Engineer: The target is large ribosomal subunit protein bL25 from Candidatus Erwinia haradaeae, possibly just one domain of it: MFIIHAESRKTYGTGSSRRLRRADKLPAIIYGRKITPWPIMLNQDLIMNIQSKIHFYKEILTIIIDGTEIPVKVHAIQRHPFKDKLQHIDFIRME

The starting binder is an antibody Fv: VH: EVQLLESGGGLVQPGGSLRLSCAASGFSIDDYWMAWVRQAPGKGLEWVSLLDVDDGEPYYADSVKGRFTISRDNSKNTLFLQMNRLRVEDTAVYFCVRLVFSPPDGEELWGRGTLVTVSS VL: DIQMTQSPSTLSASVGDRVTMTCRASQTIILALAWYQQKPGKAPKLLIYQASNLLSGIPSRFSGSGSGTEFTLTISSLQPDDVATYYCQQDYKKSTFGLGTKVEIK

Backbone model:
Amino acid sequence: MFIIHAESRKTYGTGSSRRLRRADKLPAIIYGRKITPWPIMLNQDLIMNIQSKIHFYKEILTIIIDGTEIPVKVHAIQRHPFKDKLQHIDFIRME
Amino acid sequence: EVQLLESGGGLVQPGGSLRLSCAASGFSIDDYWMAWVRQAPGKGLEWVSLLDVDDGEPYYADSVKGRFTISRDNSKNTLFLQMNRLRVEDTAVYFCVRLVFSPPDGEELWGRGTLVTVSS
Amino acid sequence: DIQMTQSPSTLSASVGDRVTMTCRASQTIILALAWYQQKPGKAPKLLIYQASNLLSGIPSRFSGSGSGTEFTLTISSLQPDDVATYYCQQDYKKSTFGLGTKVEIK
């Protein structure tokens, strides 16, 4: 079971996500279950270490934000075409 | 209307040069990752070059490094690919591509392509 | 680099047939596979991402499956509009494409 620590971010979109990627953070978003989408940021290196495992994509993950636990699944990942770096992750809520 | 239009393809001798253009409309190319992808006759697609706006760096496939240069002209909202010392194996249709890595910013956008033929 | 091998290179079928084509990666790419459709003189069009996620606006007769090194694109009932070349693309490491499967109607 994967447990992922994340931080809230106040904004999302192309400009905000570019600034995060320059700071070696991984922008992401949690959505689904008719709940307002929640933009977050993750540690790039920590996610790179686990994203090669098939279970990361097939299992329900737990994201922890400010002590709140959110069950999600990976819905989509976008990657850099020329280097080994993640660009963005979509998570879909399980609850 | 959001679109990309490539131009500048044609017939050129080995060792020659061409400059491809990709005119963008409906968005500013400064805000997006812009790329060139090529497709040789009867072959699959190959990433050629990318402007990575996050780190400010251009990227190139190994097969074109030192010969091709990607650039842009913001006043014309146009992406360029300068191709020098062309080889027969550079013969391909070249596509301009806008990449999107940040939902909800939309979708991957491709131009129609421009044909480059390198032949004696 | 990760090599993508598509088979068959050409596939002929009748309207209404179930059609399958495969894409094999030289090493594991987990689920990082996309399928593109390309008609002559046109740009490639994304159909499926993450091996099985159908892009919005693509007909439901298209489906994808697989993980690791072996992946399948299926057209449940071939239509004339589906005549095209289909490419797989891995984006796990230094994105690469297969050489395509050309689909024709008998």

Where does it sit?

Analyst: Across a helix bearing Arg18 and Arg21, a helical stretch around Tyr57, several strands, and the loop from His80 to Asp84. Binder residues carry HC or LC for heavy or light chain, numbered sequentially along each; unlabelled residues are the target's. All structures and binding effects here are computed, not measured.

Engineer: What does the first trial, HC Phe101Thr in CDR-H3, do?

Analyst: The phenylalanine rests against Gln78 and Gln87. Predicted affinity is essentially unchanged, so the start remains the working design. Threonine gives up that packing but hydrogen-bonds through its backbone to Arg21, suggesting the ring is dispensable.

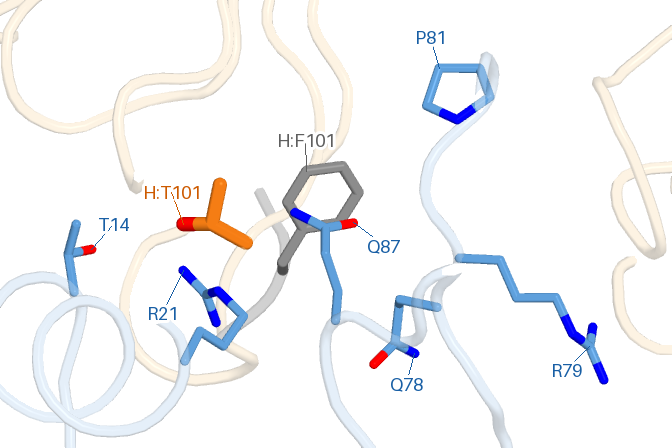
HC Phe101Thr near Arg21, Gln78 and Gln87, with the old side chain gray, the new one orange and target residues blue. These views use one predicted model apiece and draw its polar contacts as dashes; the description keeps to bonds found in a majority of the models.

Engineer: And LC Ser95His, in CDR-L3?

Analyst: The serine touches Pro81, and their backbones share a hydrogen bond. The substitution is predicted to improve binding and enters the working design. Histidine keeps those contacts and adds a hydrogen bond to the Arg79 backbone, probably because it reaches farther than serine.

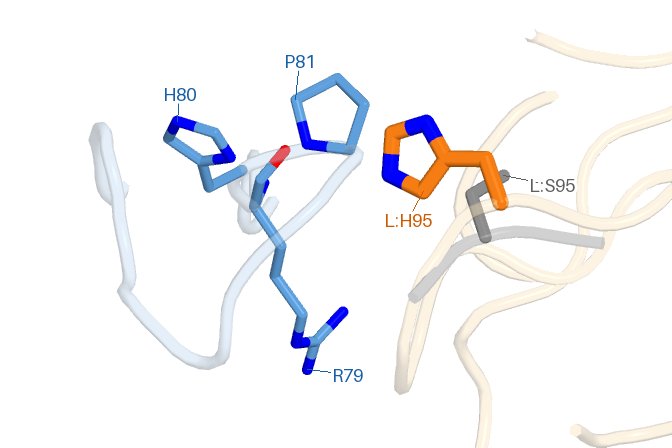
LC Ser95His beside Arg79, His80 and Pro81.

Engineer: What about LC Gln50Leu, in CDR-L2?

Analyst: The glutamine hydrogen-bonds to the backbone at His75 and Ile77. The variant is predicted to bind more tightly and is carried forward. Leucine lies against Tyr57 instead. Covering that aromatic ring plausibly outweighs the lost hydrogen bonds, which must compete with water.

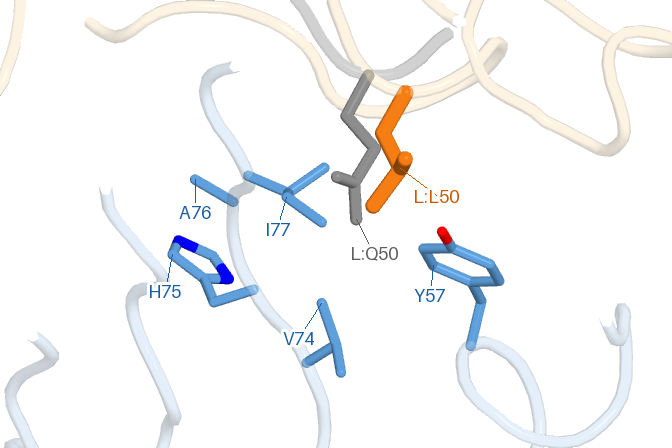
LC Gln50Leu with Tyr57, His75 and Ile77.

Engineer: How does HC Phe101Leu + LC Tyr49Phe fare?

Analyst: HC Phe101 now contacts Gln87, while the framework residue LC Tyr49 hydrogen-bonds to His75 and touches Ala76. The pair scores about level with the working design and is not kept. Leucine still meets Gln87, and phenylalanine lies against His75 and Ala76, so similar packing may compensate for the missing hydroxyl.

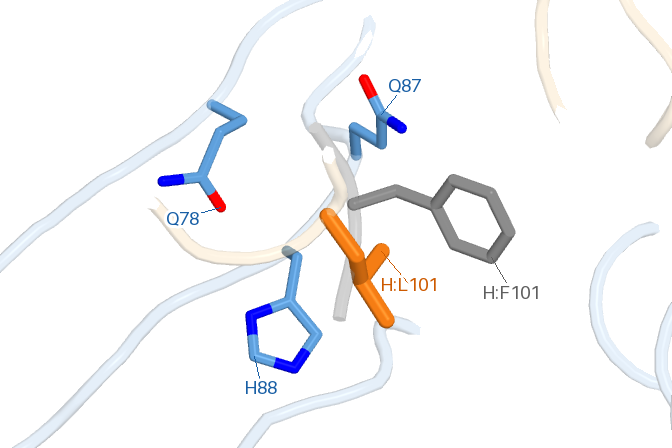
HC Phe101Leu near Gln78, Gln87 and His88.

Engineer: What happens with HC Ser102His + LC Ala32Gly?

Analyst: These small residues only graze the target, the serine at His88 and the alanine at Arg79. Predicted affinity decreases sharply, and the working design stands. No reliable binding arrangement emerges, so contacts cannot explain it. Histidine might crowd the interface, or glycine might loosen CDR-L1.

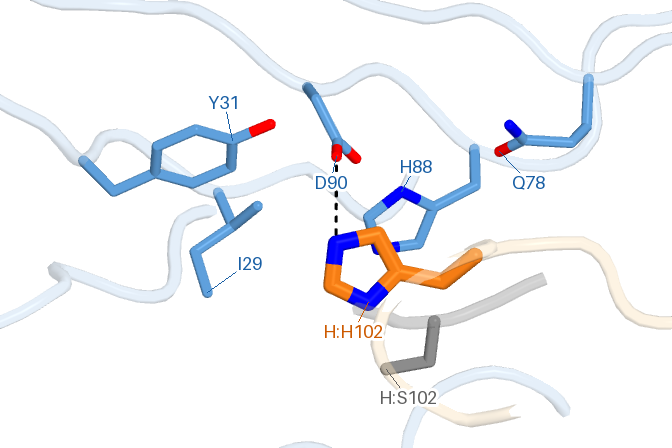
HC Ser102His near Ile29, His88 and Asp90.

Engineer: And HC Trp33Gln + LC Tyr92His?

Analyst: The CDR-H1 tryptophan covers His80, Pro81 and Gln87; the CDR-L3 tyrosine leans on Ser52. Together the substitutions are expected to hurt badly and are dropped. Glutamine only brushes His80 and Gln87, and histidine leaves Ser52 for a faint contact with Arg79. Lost aromatic surface is the likely cause, though the blame cannot be divided.

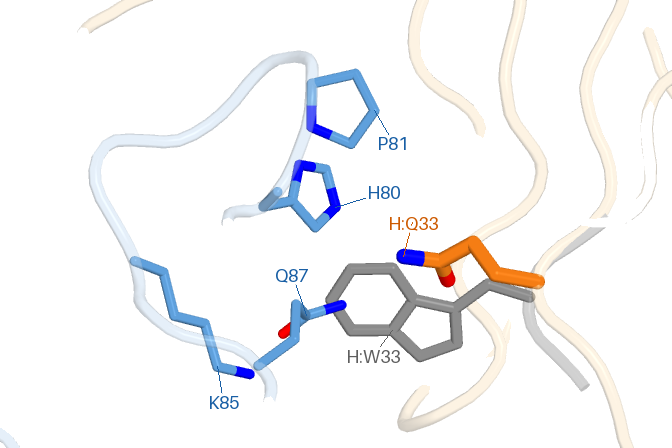
HC Trp33Gln with His80, Pro81 and Gln87.

Engineer: What does LC His95Trp do?

Analyst: The histidine sits against Arg79 and Pro81, hydrogen-bonding to the backbone of each. Tryptophan is predicted to bind more weakly, so histidine stays. The Pro81 contacts survive, but those with Arg79 go, and HC Trp47 and HC Leu99 lose touch with Pro81. Histidine seems to fit a spot where serine falls short and tryptophan is too bulky.

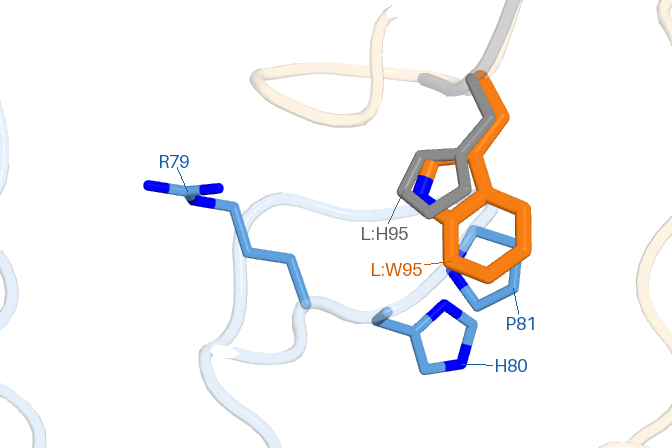
LC His95Trp beside Arg79, His80 and Pro81.

Engineer: How about HC Asp54Trp, in CDR-H2?

Analyst: The aspartate forms a salt bridge with Arg21. The substitution is predicted to impair binding and is set aside. Tryptophan lies against Arg21 and Pro27, but the salt bridge is gone, as is the hydrogen bond from HC Tyr59 to Lys83. This arginine-rich patch apparently prefers a negative charge to extra surface.

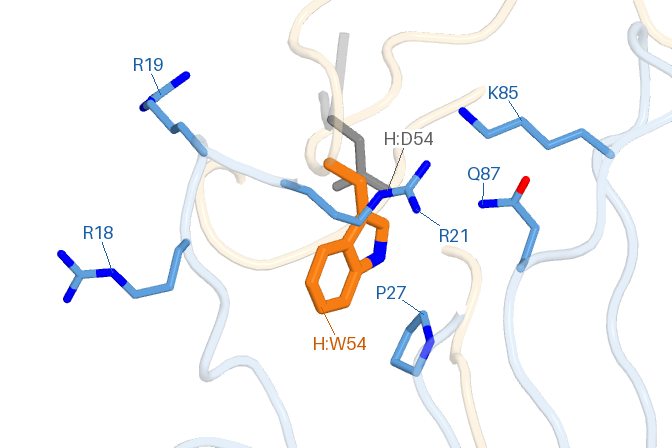
HC Asp54Trp near Arg18, Arg21 and Pro27.

Engineer: And LC Ile30Tyr, in CDR-L1?

Analyst: The isoleucine nestles against Ser52, Ile54 and Tyr57. The variant scores below the working design and is not adopted. Tyrosine keeps those partners, adds Lys53 and hydrogen-bonds to the Ser52 backbone, while LC Tyr92 loses Ser52. The larger ring may displace its neighbour, but the contacts do not clearly explain the decline.

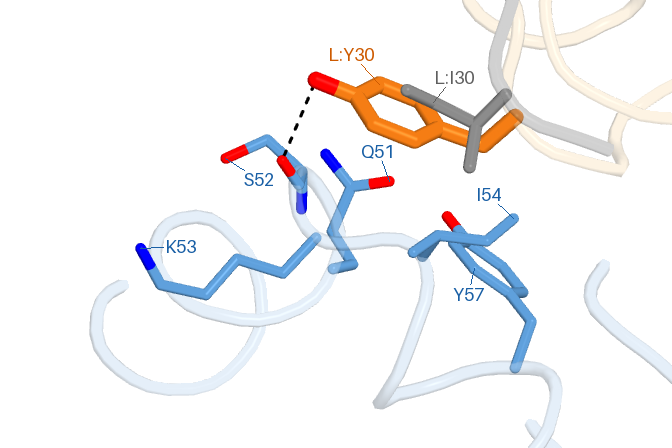
LC Ile30Tyr with Ser52, Lys53, Ile54 and Tyr57.

Engineer: What comes of HC Leu50Ile + HC Ser102Leu?

Analyst: HC Leu50 contacts His80, Pro81 and Phe82, and HC Ser102 skims His88. Predicted affinity decreases steeply, so neither is kept. Isoleucine loses His80, the new leucine presses on Gly13 and His88, and HC Trp47 and HC Leu99 leave Pro81. Either substitution could disturb the fit around the target loop. Both pairs that enlarge HC Ser102 fare badly, though neither isolates it.

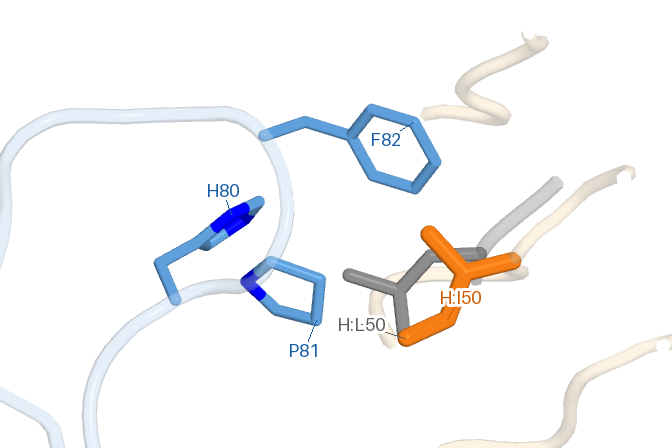
HC Leu50Ile against His80, Pro81 and Phe82.

Engineer: What about LC Ile30Tyr + LC His95Ser?

Analyst: The isoleucine touches Ser52, Ile54 and Tyr57, and the histidine holds Arg79 and Pro81. This combination is predicted to bind far more weakly and is discarded. The modelled complex is too uncertain for contacts to be read. Each new residue has already scored below the one it replaces, so the penalties plausibly compound.

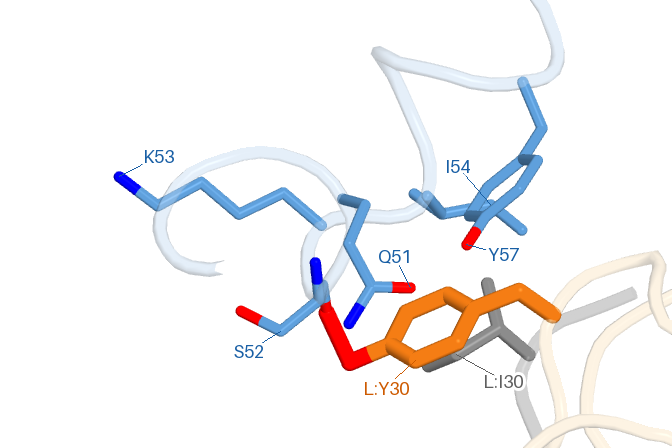
LC Ile30Tyr near Ser52, Ile54 and Tyr57.

Engineer: And HC Asp105Thr + LC Tyr49Phe?

Analyst: The CDR-H3 aspartate has no stable target partner; the tyrosine hydrogen-bonds to His75 and touches Ala76. Predicted affinity increases, and both join the working design. Threonine meets Ala76 and hydrogen-bonds to Asp90, while phenylalanine lies against His75 and Ala76. Replacing a negative charge near Asp90 with a hydrogen-bond donor may relieve repulsion. LC Tyr49Phe appeared earlier in a neutral pair, but neither substitution is tested alone, so the credit stays shared.

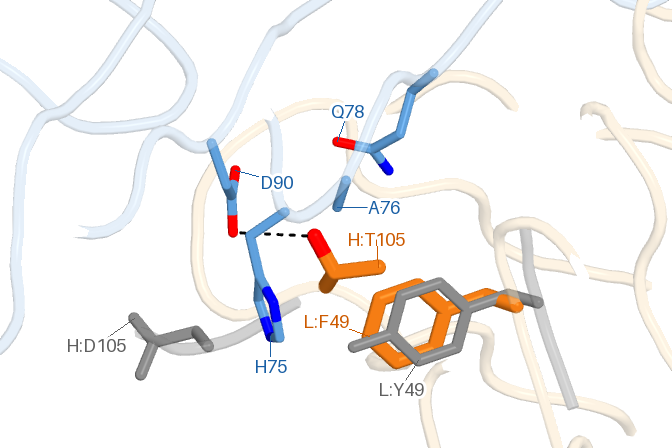
LC Tyr49Phe and HC Asp105Thr with His75, Ala76 and Asp90.

Engineer: How does LC Leu50Tyr + LC Asp91Lys do?

Analyst: The leucine rests on Tyr57 and Val74, and the CDR-L3 aspartate makes a salt bridge and a backbone hydrogen bond with Arg79. The pair is predicted to impair binding severely and is left out. Tyrosine shifts to His75 and Ala76, and lysine hardly reaches Arg79. Facing arginine with a positive charge and abandoning the hydrophobic patch could both contribute.

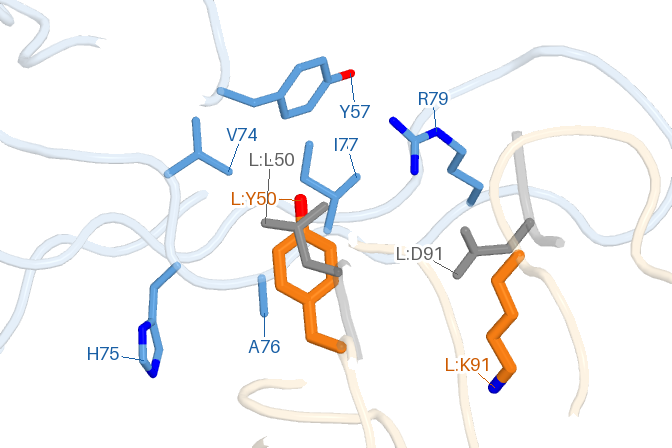
LC Leu50Tyr and LC Asp91Lys with Tyr57, Val74, His75, Ala76 and Arg79.

Engineer: What about HC Asp52Asn + LC Ile30Gln?

Analyst: The CDR-H2 aspartate hydrogen-bonds to His80, and the isoleucine contacts Ser52, Ile54 and Tyr57. These substitutions are expected to hurt, leaving the working design unchanged. Asparagine finds no lasting partner, and HC Asp55 and HC Tyr59 lose their polar bonds to Lys83. Glutamine keeps the packing and adds hydrogen bonds to the Ser52 and Ile54 backbone, but as with tyrosine here, LC Tyr92 loses Ser52. Either disturbance may be responsible.

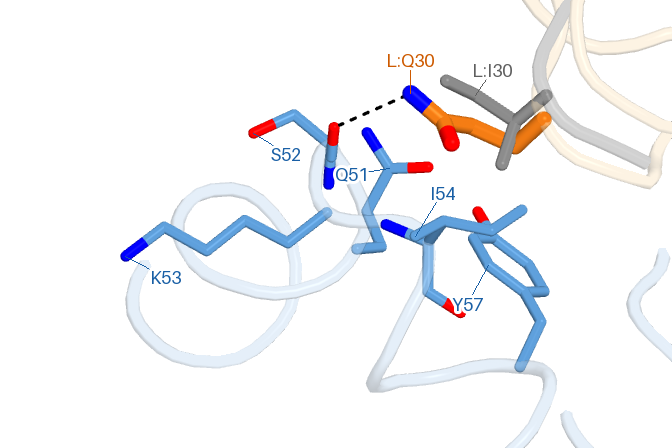
LC Ile30Gln with Ser52, Ile54 and Tyr57.

Engineer: And HC Val100Asp + LC Phe49Leu?

Analyst: The CDR-H3 valine hydrogen-bonds through its backbone to Gln78, and the phenylalanine covers His75 and Ala76. The variant scores far below the working design and is not retained. Aspartate bonds to Thr14 instead, and leucine scarcely meets Ala76. A shifted CDR-H3, the missing ring, or both could account for it.

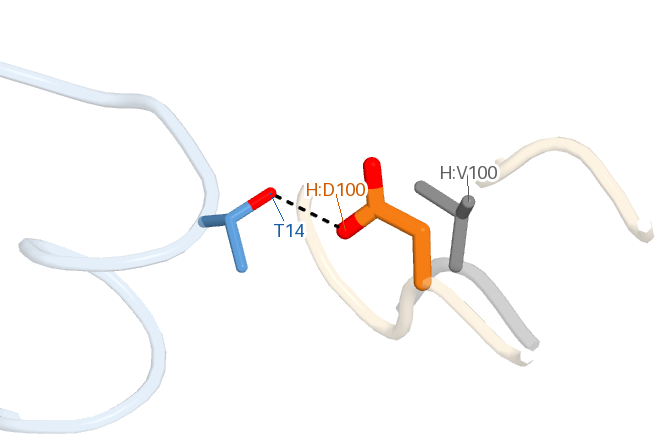
HC Val100Asp near Thr14.

Engineer: Which design comes out best overall?

Analyst: The one carrying HC Asp105Thr + LC Tyr49Phe + LC Gln50Leu + LC Ser95His. It is predicted to bind far more tightly than the start, with a confidently modelled interface: VH: EVQLLESGGGLVQPGGSLRLSCAASGFSIDDYWMAWVRQAPGKGLEWVSLLDVDDGEPYYADSVKGRFTISRDNSKNTLFLQMNRLRVEDTAVYFCVRLVFSPPTGEELWGRGTLVTVSS VL: DIQMTQSPSTLSASVGDRVTMTCRASQTIILALAWYQQKPGKAPKLLIFLASNLLSGIPSRFSGSGSGTEFTLTISSLQPDDVATYYCQQDYKKHTFGLGTKVEIK

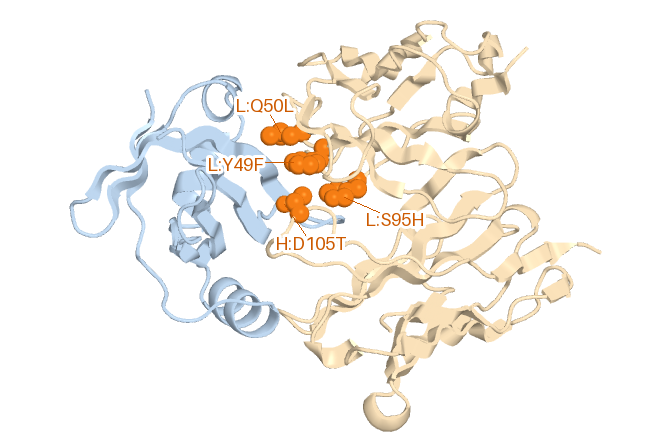
The whole final complex, with the target pale blue, the binder pale orange and side chains that differ from the start as orange spheres.

Engineer: So what does this target want from a binder?

Analyst: The predictions favor a close-fitting wrap around His80, Pro81 and Phe82, supplied by aromatic HC Trp33, HC Trp47 and HC Tyr59 with aliphatic HC Leu50, and by LC His95 reaching the Arg79 backbone. They favor acidic partners for basic residues: HC Asp54 for Arg21, LC Asp91 for Arg79 and HC Asp55 for Lys83, with HC Asp52 bonding to His80. Around Tyr57 they prefer aliphatic LC Ile30 and LC Leu50. Near Ala76, the favored pairing is a ring at LC 49 and a neutral threonine at HC 105 facing Asp90. HC 101 appears tolerant.

They disfavor bulky aromatics at LC 30, LC 95 and HC 54, even where these add contacts. On the weaker evidence of paired substitutions, they also argue against enlarging HC Ser102, removing the HC Trp33 or LC Phe49 ring, charging HC Val100, or placing a positive charge opposite Arg79.